# Designing a minibinder for the Haloarcula KEOPS complex Pcc1-like subunit

The target is the KEOPS complex Pcc1-like subunit from Haloarcula: MTAPHRTYLTAEYDSADRARAIERSIRPEIDDIEGDRTTARLSRNGRQVELAVEAADLVALRAGINTWLTLRGVAEDALAGHS

The starting binder is: SEEEEVKEFHAELVEILAKQKTNEKIPIKILMDLSDGRLFLQVIEREVVNGVVLIYGSIKLLPAGATPEDVEEVFEEMAEEAEEALEEAAEALQ

The predicted pose of the binder on its target:
């Protein structure tokens, strides 16, 4: 198999507590990003939440990025007012 | 070509980010290895000002042999360029 493409997707929040809450909301859903052609690793450093995605091709990478953006948006909506 | 595919991908990402409903800043940094050893770097930044979505994206191609430190420096430069462009766009809205 050829080496996958690597992508770093970050989001920075107003506080470390908010970033942690977002991370915890997304972590159970990481399986929605992972697949036969995609792997993902979620991490947090302070106020930053980072998703590293490796995908076999651009189609798989695009799908992973779209899922990430959806999960992040849902988490942010669910945690509105938590800082 | 690989270059054209990356540019089309970049344009599609810009559209996807433009459609997001969040007011949070969403910096995206992408490092892609090309088959000949060169690197494509992409930065897309999005900001909402007065209900208007402002977005700036850029692509840089680095020669084979670029180091992790080189990549980090270029990403920082691209991010600064994006922030400056968004700041100018925000001023134009006033």

No binder here has been made or tested; all structures and binding effects are computed predictions.

1. In which direction do the binder swaps F9->R and K29->H push predicted binding? Downward, so the starting design remains the incumbent, the best so far. In the binder's first helix, F9 rests against target L61, R62 and I65, while K29, in its first strand, pairs backbones with target Y8. The variant cannot be placed reliably. Arginine may suit those greasy and positive neighbors poorly, though either swap could be responsible.

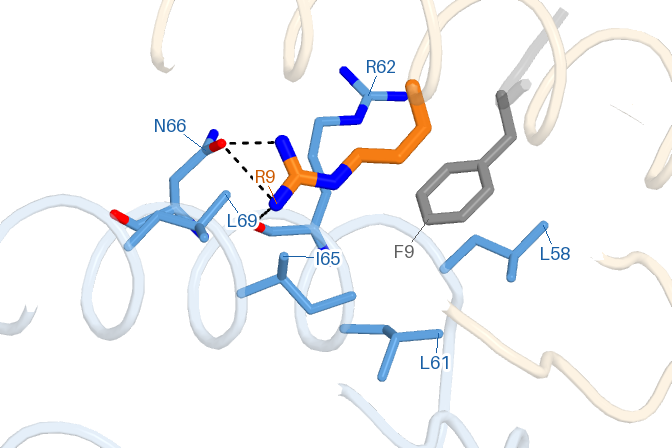
Binder F9->R near target L61, R62 and I65, with the old side chain gray, the new one orange and target residues blue. Throughout, dashed lines are the polar contacts of just the one model drawn; only those that persist from model to model count as bonds in the text.

2. Would I26->V with D33->S be a predicted gain or loss? Neither, and the incumbent stays. Shortening binder loop residue 26 loosens its contact with target R72, while S33 in the strand adds a backbone hydrogen bond to target H5. Hydrogen bonds also come and go elsewhere, so the effects may cancel.

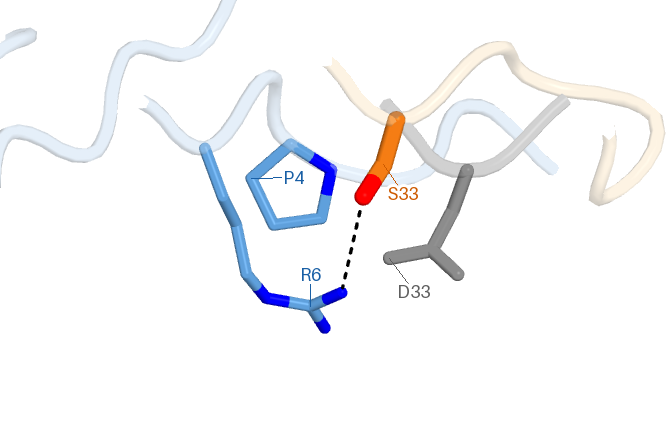
Binder D33->S near target P4 and R6.

3. Is F9->Q with L31->M positive, negative or null for predicted affinity? Null, most likely, and neither swap is kept. Binder Q9 still meets target R62 but gives up L61 and I65. In the strand, M31 lies against target Y8 and pairs with its backbone, perhaps making up the difference.

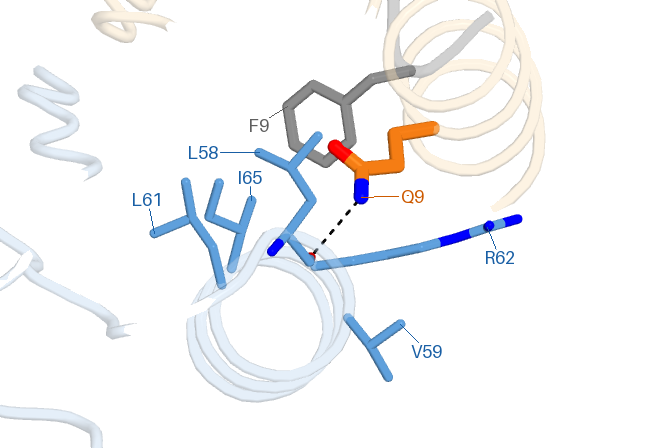
Binder F9->Q near target L61, R62 and I65.

4. Do F9->R and L17->K give the target a stronger partner than the incumbent? No, a weaker one is predicted, and it is set aside. The swaps put charges where the binder helix had hydrophobic contacts, F9 around target I65 and L17 on target L69. No dependable bound arrangement emerges. Suspicion again falls on arginine at position 9, although it never appears alone.

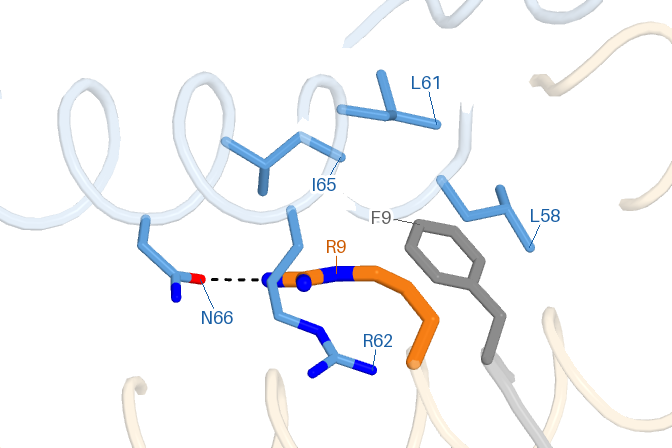
Binder F9->R beside target L58, L61, R62 and I65.

5. Which way do F9->M and L13->M move predicted binding? Upward, making this the incumbent. Binder M9 keeps target L61 and R62, and M13, a helical turn along, spans target I65 and L69. Binder E8 also gains a salt bridge to target R62, and binder E12 settles against target N66. Flexible, nonpolar methionines may let the helix seat better, but the credit belongs to the pair.

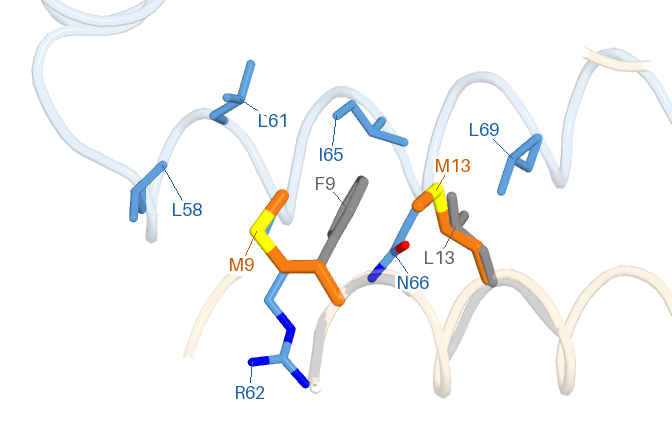
Binder F9->M and L13->M near target L61, R62, I65 and L69, with the old binder laid onto the new pose.

6. Should we expect a gain or a loss from I30->T with M32->P? A large predicted loss, so both are dropped. Binder I30 and M32 give the strand nonpolar contacts with target L9 and L61, respectively, and the variant finds no convincing placement. Threonine is more polar, and proline lacks a backbone NH and tends to distort strands, so either could upset the pairing with the target.

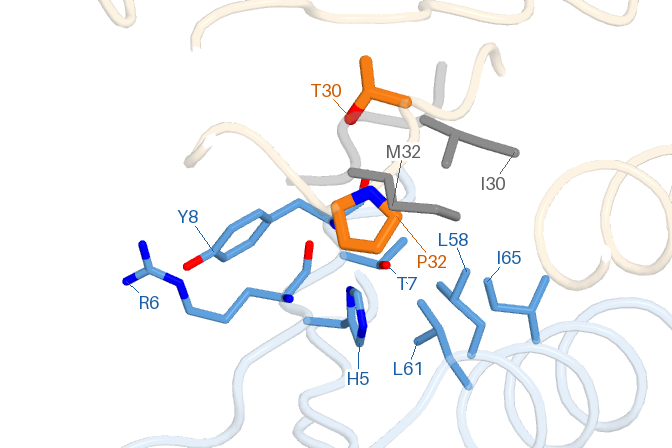
Binder I30->T and M32->P near target T7, Y8 and L61, with the variant laid onto the earlier design's pose.

7. How do E8->W and I28->K rate for predicted affinity: positive, negative or null? Negative, most likely; the incumbent holds. Tryptophan in the binder helix forfeits the salt bridge to target R62. In the strand, K28 reaches target A11 and R72 but sets its positive charge beside that arginine. Both electrostatic changes plausibly hurt.

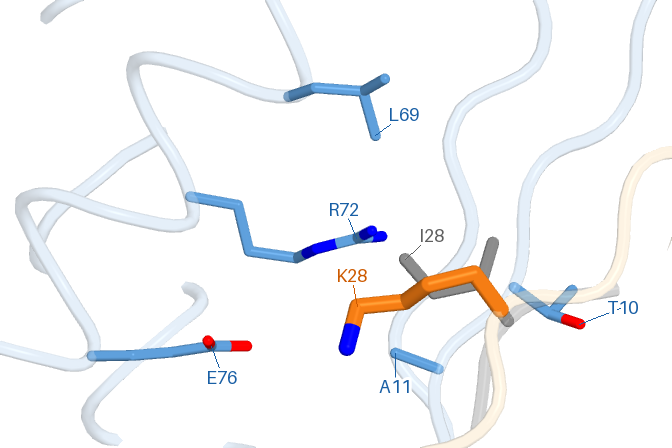
Binder I28->K near target A11, R72 and E76.

8. Does the target get a stronger partner from K29->Q with I30->L? No, an equivalent one is predicted, and nothing is carried forward. Binder residue 29 bonds to target T10 through its backbone, which glutamine does too. Binder L30 keeps target L9 and adds T7, suggesting room for a similar hydrophobic shape.

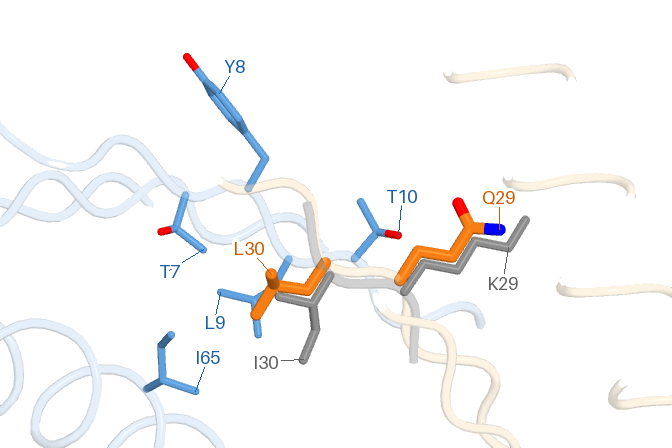
Binder K29->Q and I30->L near target T7, L9 and T10.

9. Where do E5->V and K21->Y push predicted binding? Nowhere; it stays put, as does the incumbent. Valine in the binder helix touches target L58 just as glutamate does, and tyrosine in the loop, like lysine, only grazes target D77.

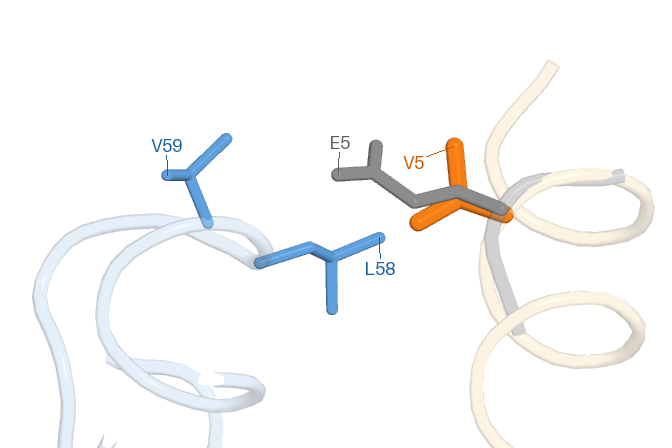
Binder E5->V near target L58 and V59.

10. Would binder E12->V with L31->V be a gain or a loss? A predicted loss, and neither is kept. From the helix, binder E12 forms a salt bridge with target R62 and a hydrogen bond with N66, which valine cannot do. Binder V31 preserves the backbone bond to target Y8, so the missing polar contacts are the likelier cause.

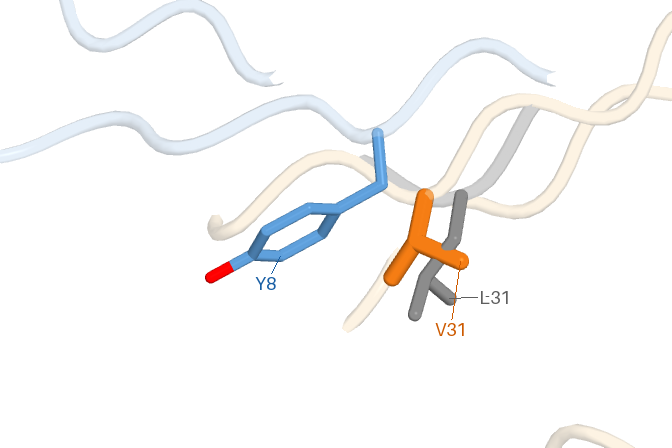
Binder L31->V beside target Y8.

11. Is the expected effect of E5->T with I16->L positive, negative or null? Null, most likely, leaving the incumbent in place. Binder T5 still meets target L58, while residue 16, farther along the helix, shifts from target N66 to L69. This looks like an even trade.

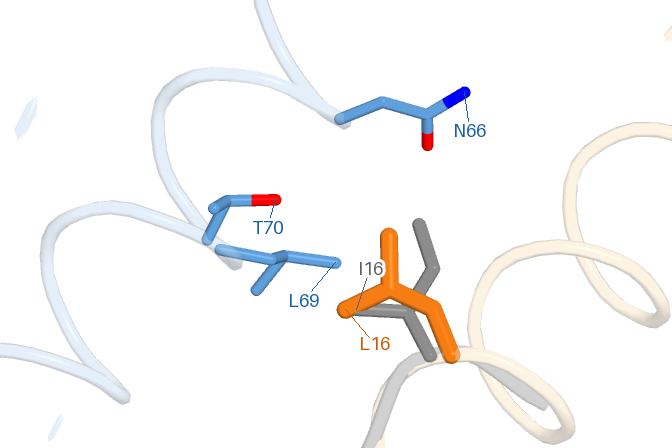
Binder I16->L near target N66, L69 and T70.

12. Do L17->I and L31->R make a stronger partner for the target? Yes, a stronger one is predicted, and it becomes the incumbent. In the binder helix, I17 sits against target L69, which leucine only brushes in the previous incumbent. In the strand, R31 keeps the backbone bond to target Y8 and now also leans on that tyrosine. Closer packing at either site could explain the gain.

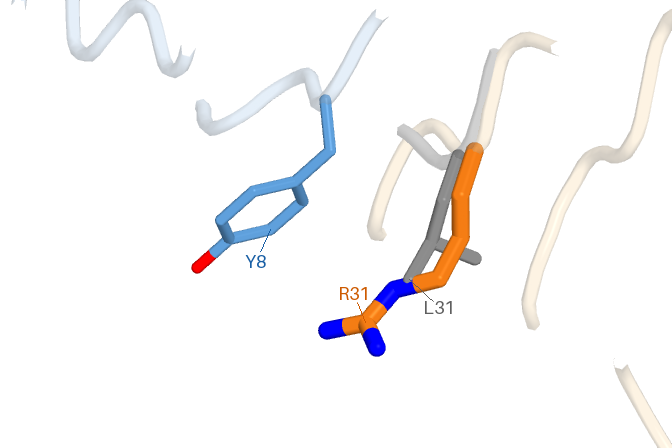
Binder L31->R beside target Y8.

13. In which direction do R31->I and D33->E send predicted binding? Neither up nor down, so R31 and D33 remain. The binder strand keeps its backbone bonds to target Y8 and R6, and E33 adds some contact with the latter. Isoleucine also rests on target Y8, suggesting that position 31 does not need a positive charge.

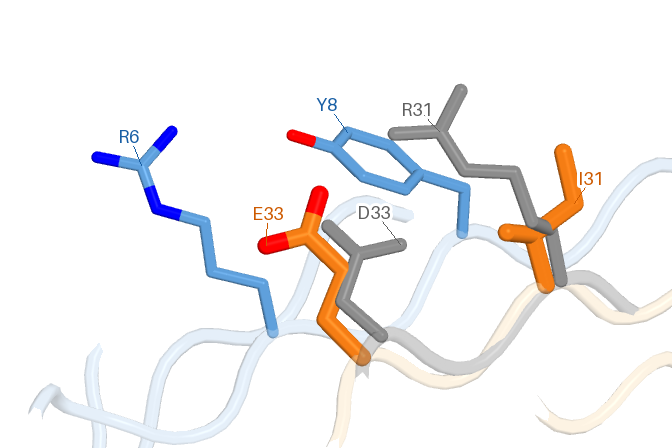
Binder R31->I and D33->E near target R6 and Y8.

14. Is E5->Q with E24->T a gain or a loss for modelled binding? A loss, and the incumbent stands. Binder Q5 maintains contact with target L58, but in the loop, short, neutral T24 gives up the salt bridge to target R18. Since position 5 tolerates other swaps in steps 9 and 11, that bridge is the more probable explanation.

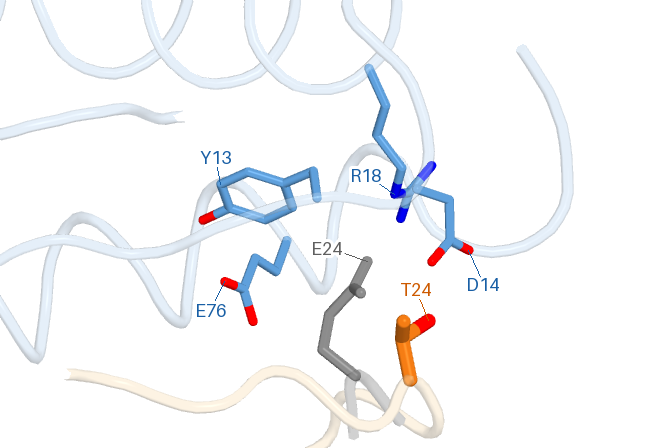
Binder E24->T near target Y13, R18 and E76.

15. Should M13->A with I26->V be rated positive, negative or null for predicted affinity? Positive, most likely, and both swaps join the incumbent. Binder A13 surrenders most of methionine's contact with target I65 and L69, but binder I16 picks up L69. In the loop, V26 keeps target A11 and Y13 and adds E76, while binder P27 gains a backbone bond to target E12. Smaller side chains may let the backbone pairing extend. I26->V is also part of the neutral pair in step 2, so any benefit may depend on its surroundings.

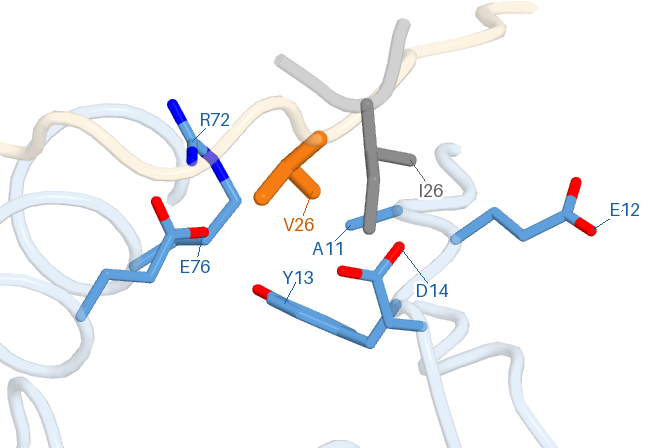
Binder I26->V near target A11, E12, Y13 and E76.

16. Do P27->L and M32->V offer the target a stronger partner? No, a weaker one by prediction, so neither stays. Binder L27 retains the loop's backbone bond to target E12, but V32 in the strand only skims target L61. Valine may be too short there, though losing proline's rigidity could also matter.

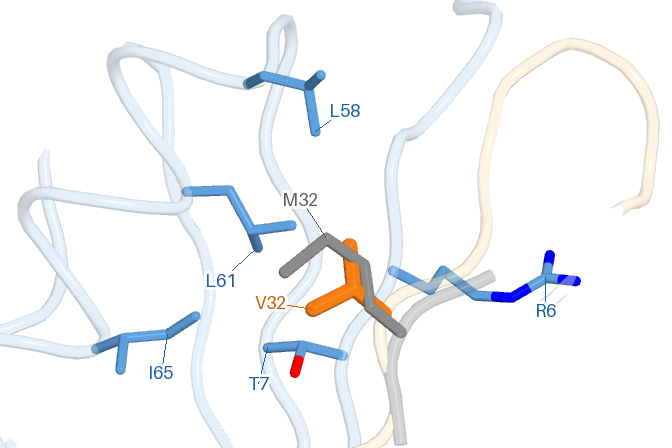
Binder M32->V near target T7, L58, L61 and I65.

17. Which way do M9->E and V26->Y push predicted binding? Sharply downward; the incumbent is unchanged. Binder E9 touches target R62 without a salt bridge and brings a charge against hydrophobic target I65. Binder Y26 loses target A11, and the backbone bond between binder P27 and target E12 disappears. A partly buried charge, an oversized ring in the loop, or both may be to blame.

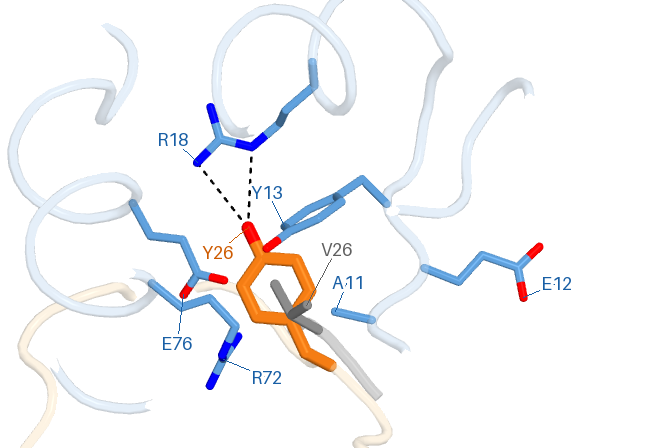
Binder V26->Y near target A11, E12, Y13 and E76.

18. Would I17->Y with K21->N bring a gain or a loss? A large predicted loss, and both are discarded. Binder Y17 meets target R72 instead of L69, and binder I16 loses L69 too. The loop's N21 gains a hydrogen bond to target D77, which evidently does not compensate. The bulky ring may unseat this end of the helix.

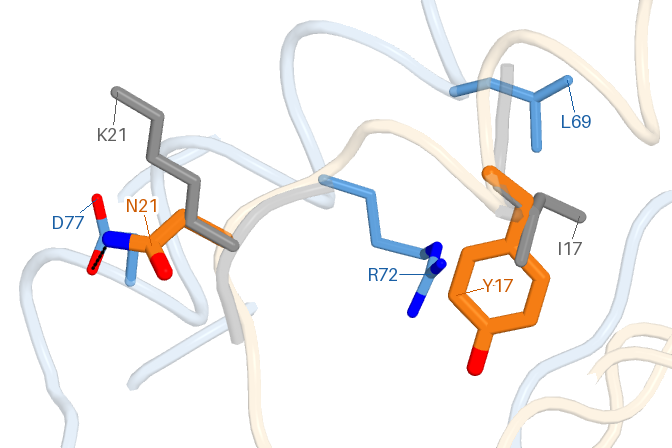
Binder I17->Y and K21->N near target L69, R72 and D77.

19. Are E24->S and V26->I together positive, negative or null for computed affinity? Negative, most likely, so the incumbent stays. Binder S24 replaces an unfavorable approach to negative target E76 with a hydrogen bond, but sacrifices the salt bridge to target R18. Binder I26 shifts from target E76 toward E12, and the backbone bond from binder P27 is lost. This agrees with steps 14 and 15 without separating the two swaps.

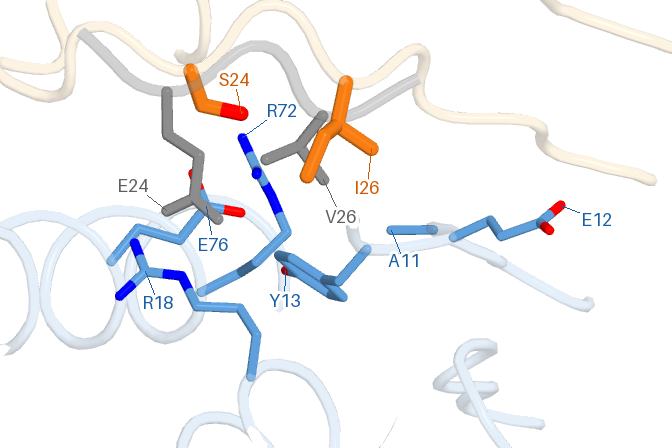
Binder E24->S and V26->I near target E12, Y13, R18 and E76.

The best design overall is that of step 15, predicted to bind far better than the start. It carries F9->M, L13->A, L17->I, I26->V and L31->R.

Its sequence is: SEEEEVKEMHAEAVEIIAKQKTNEKVPIKIRMDLSDGRLFLQVIEREVVNGVVLIYGSIKLLPAGATPEDVEEVFEEMAEEAEEALEEAAEALQ

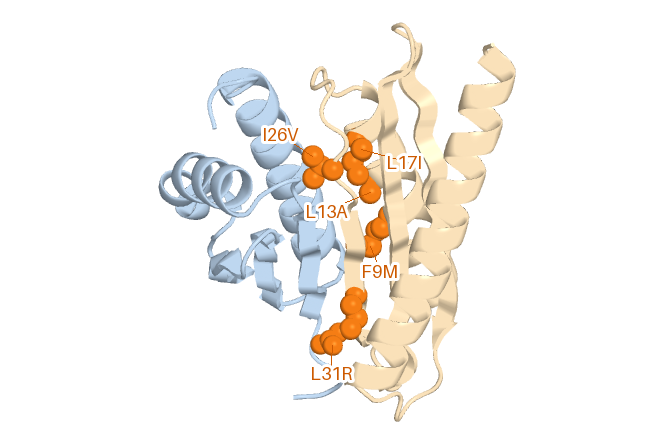
The whole final complex, with the target pale blue, the binder pale orange and side chains that differ from the start as orange spheres.

The predictions favor a binder that pairs a strand with the target's strand and lays a helix along the target's helix. Binder positions 27, 29, 31 and 33 bond through their backbones to target E12, T10, Y8 and R6, and the last three of those positions accept some variety in side chain. Between them, hydrophobic residues appear best: isoleucine at 28, isoleucine or leucine at 30 for target L9, and a long methionine at 32 for target L61.

On the binder helix, the predictions favor an uncharged residue such as methionine at 9, glutamate at 12 for target R62 and N66, and aliphatic side chains at 16 and 17 for target L69. Alanine suffices at 13, at least alongside V26. In the loop, they favor glutamate at 24 for target R18 and a compact nonpolar residue at 26.

Because the swaps come in pairs, the warnings are inferences: avoid charge at binder position 9, lysine at 17 or 28, large rings at 17 or 26, proline or a short side chain at 32, and the loss of either glutamate at 12 or 24.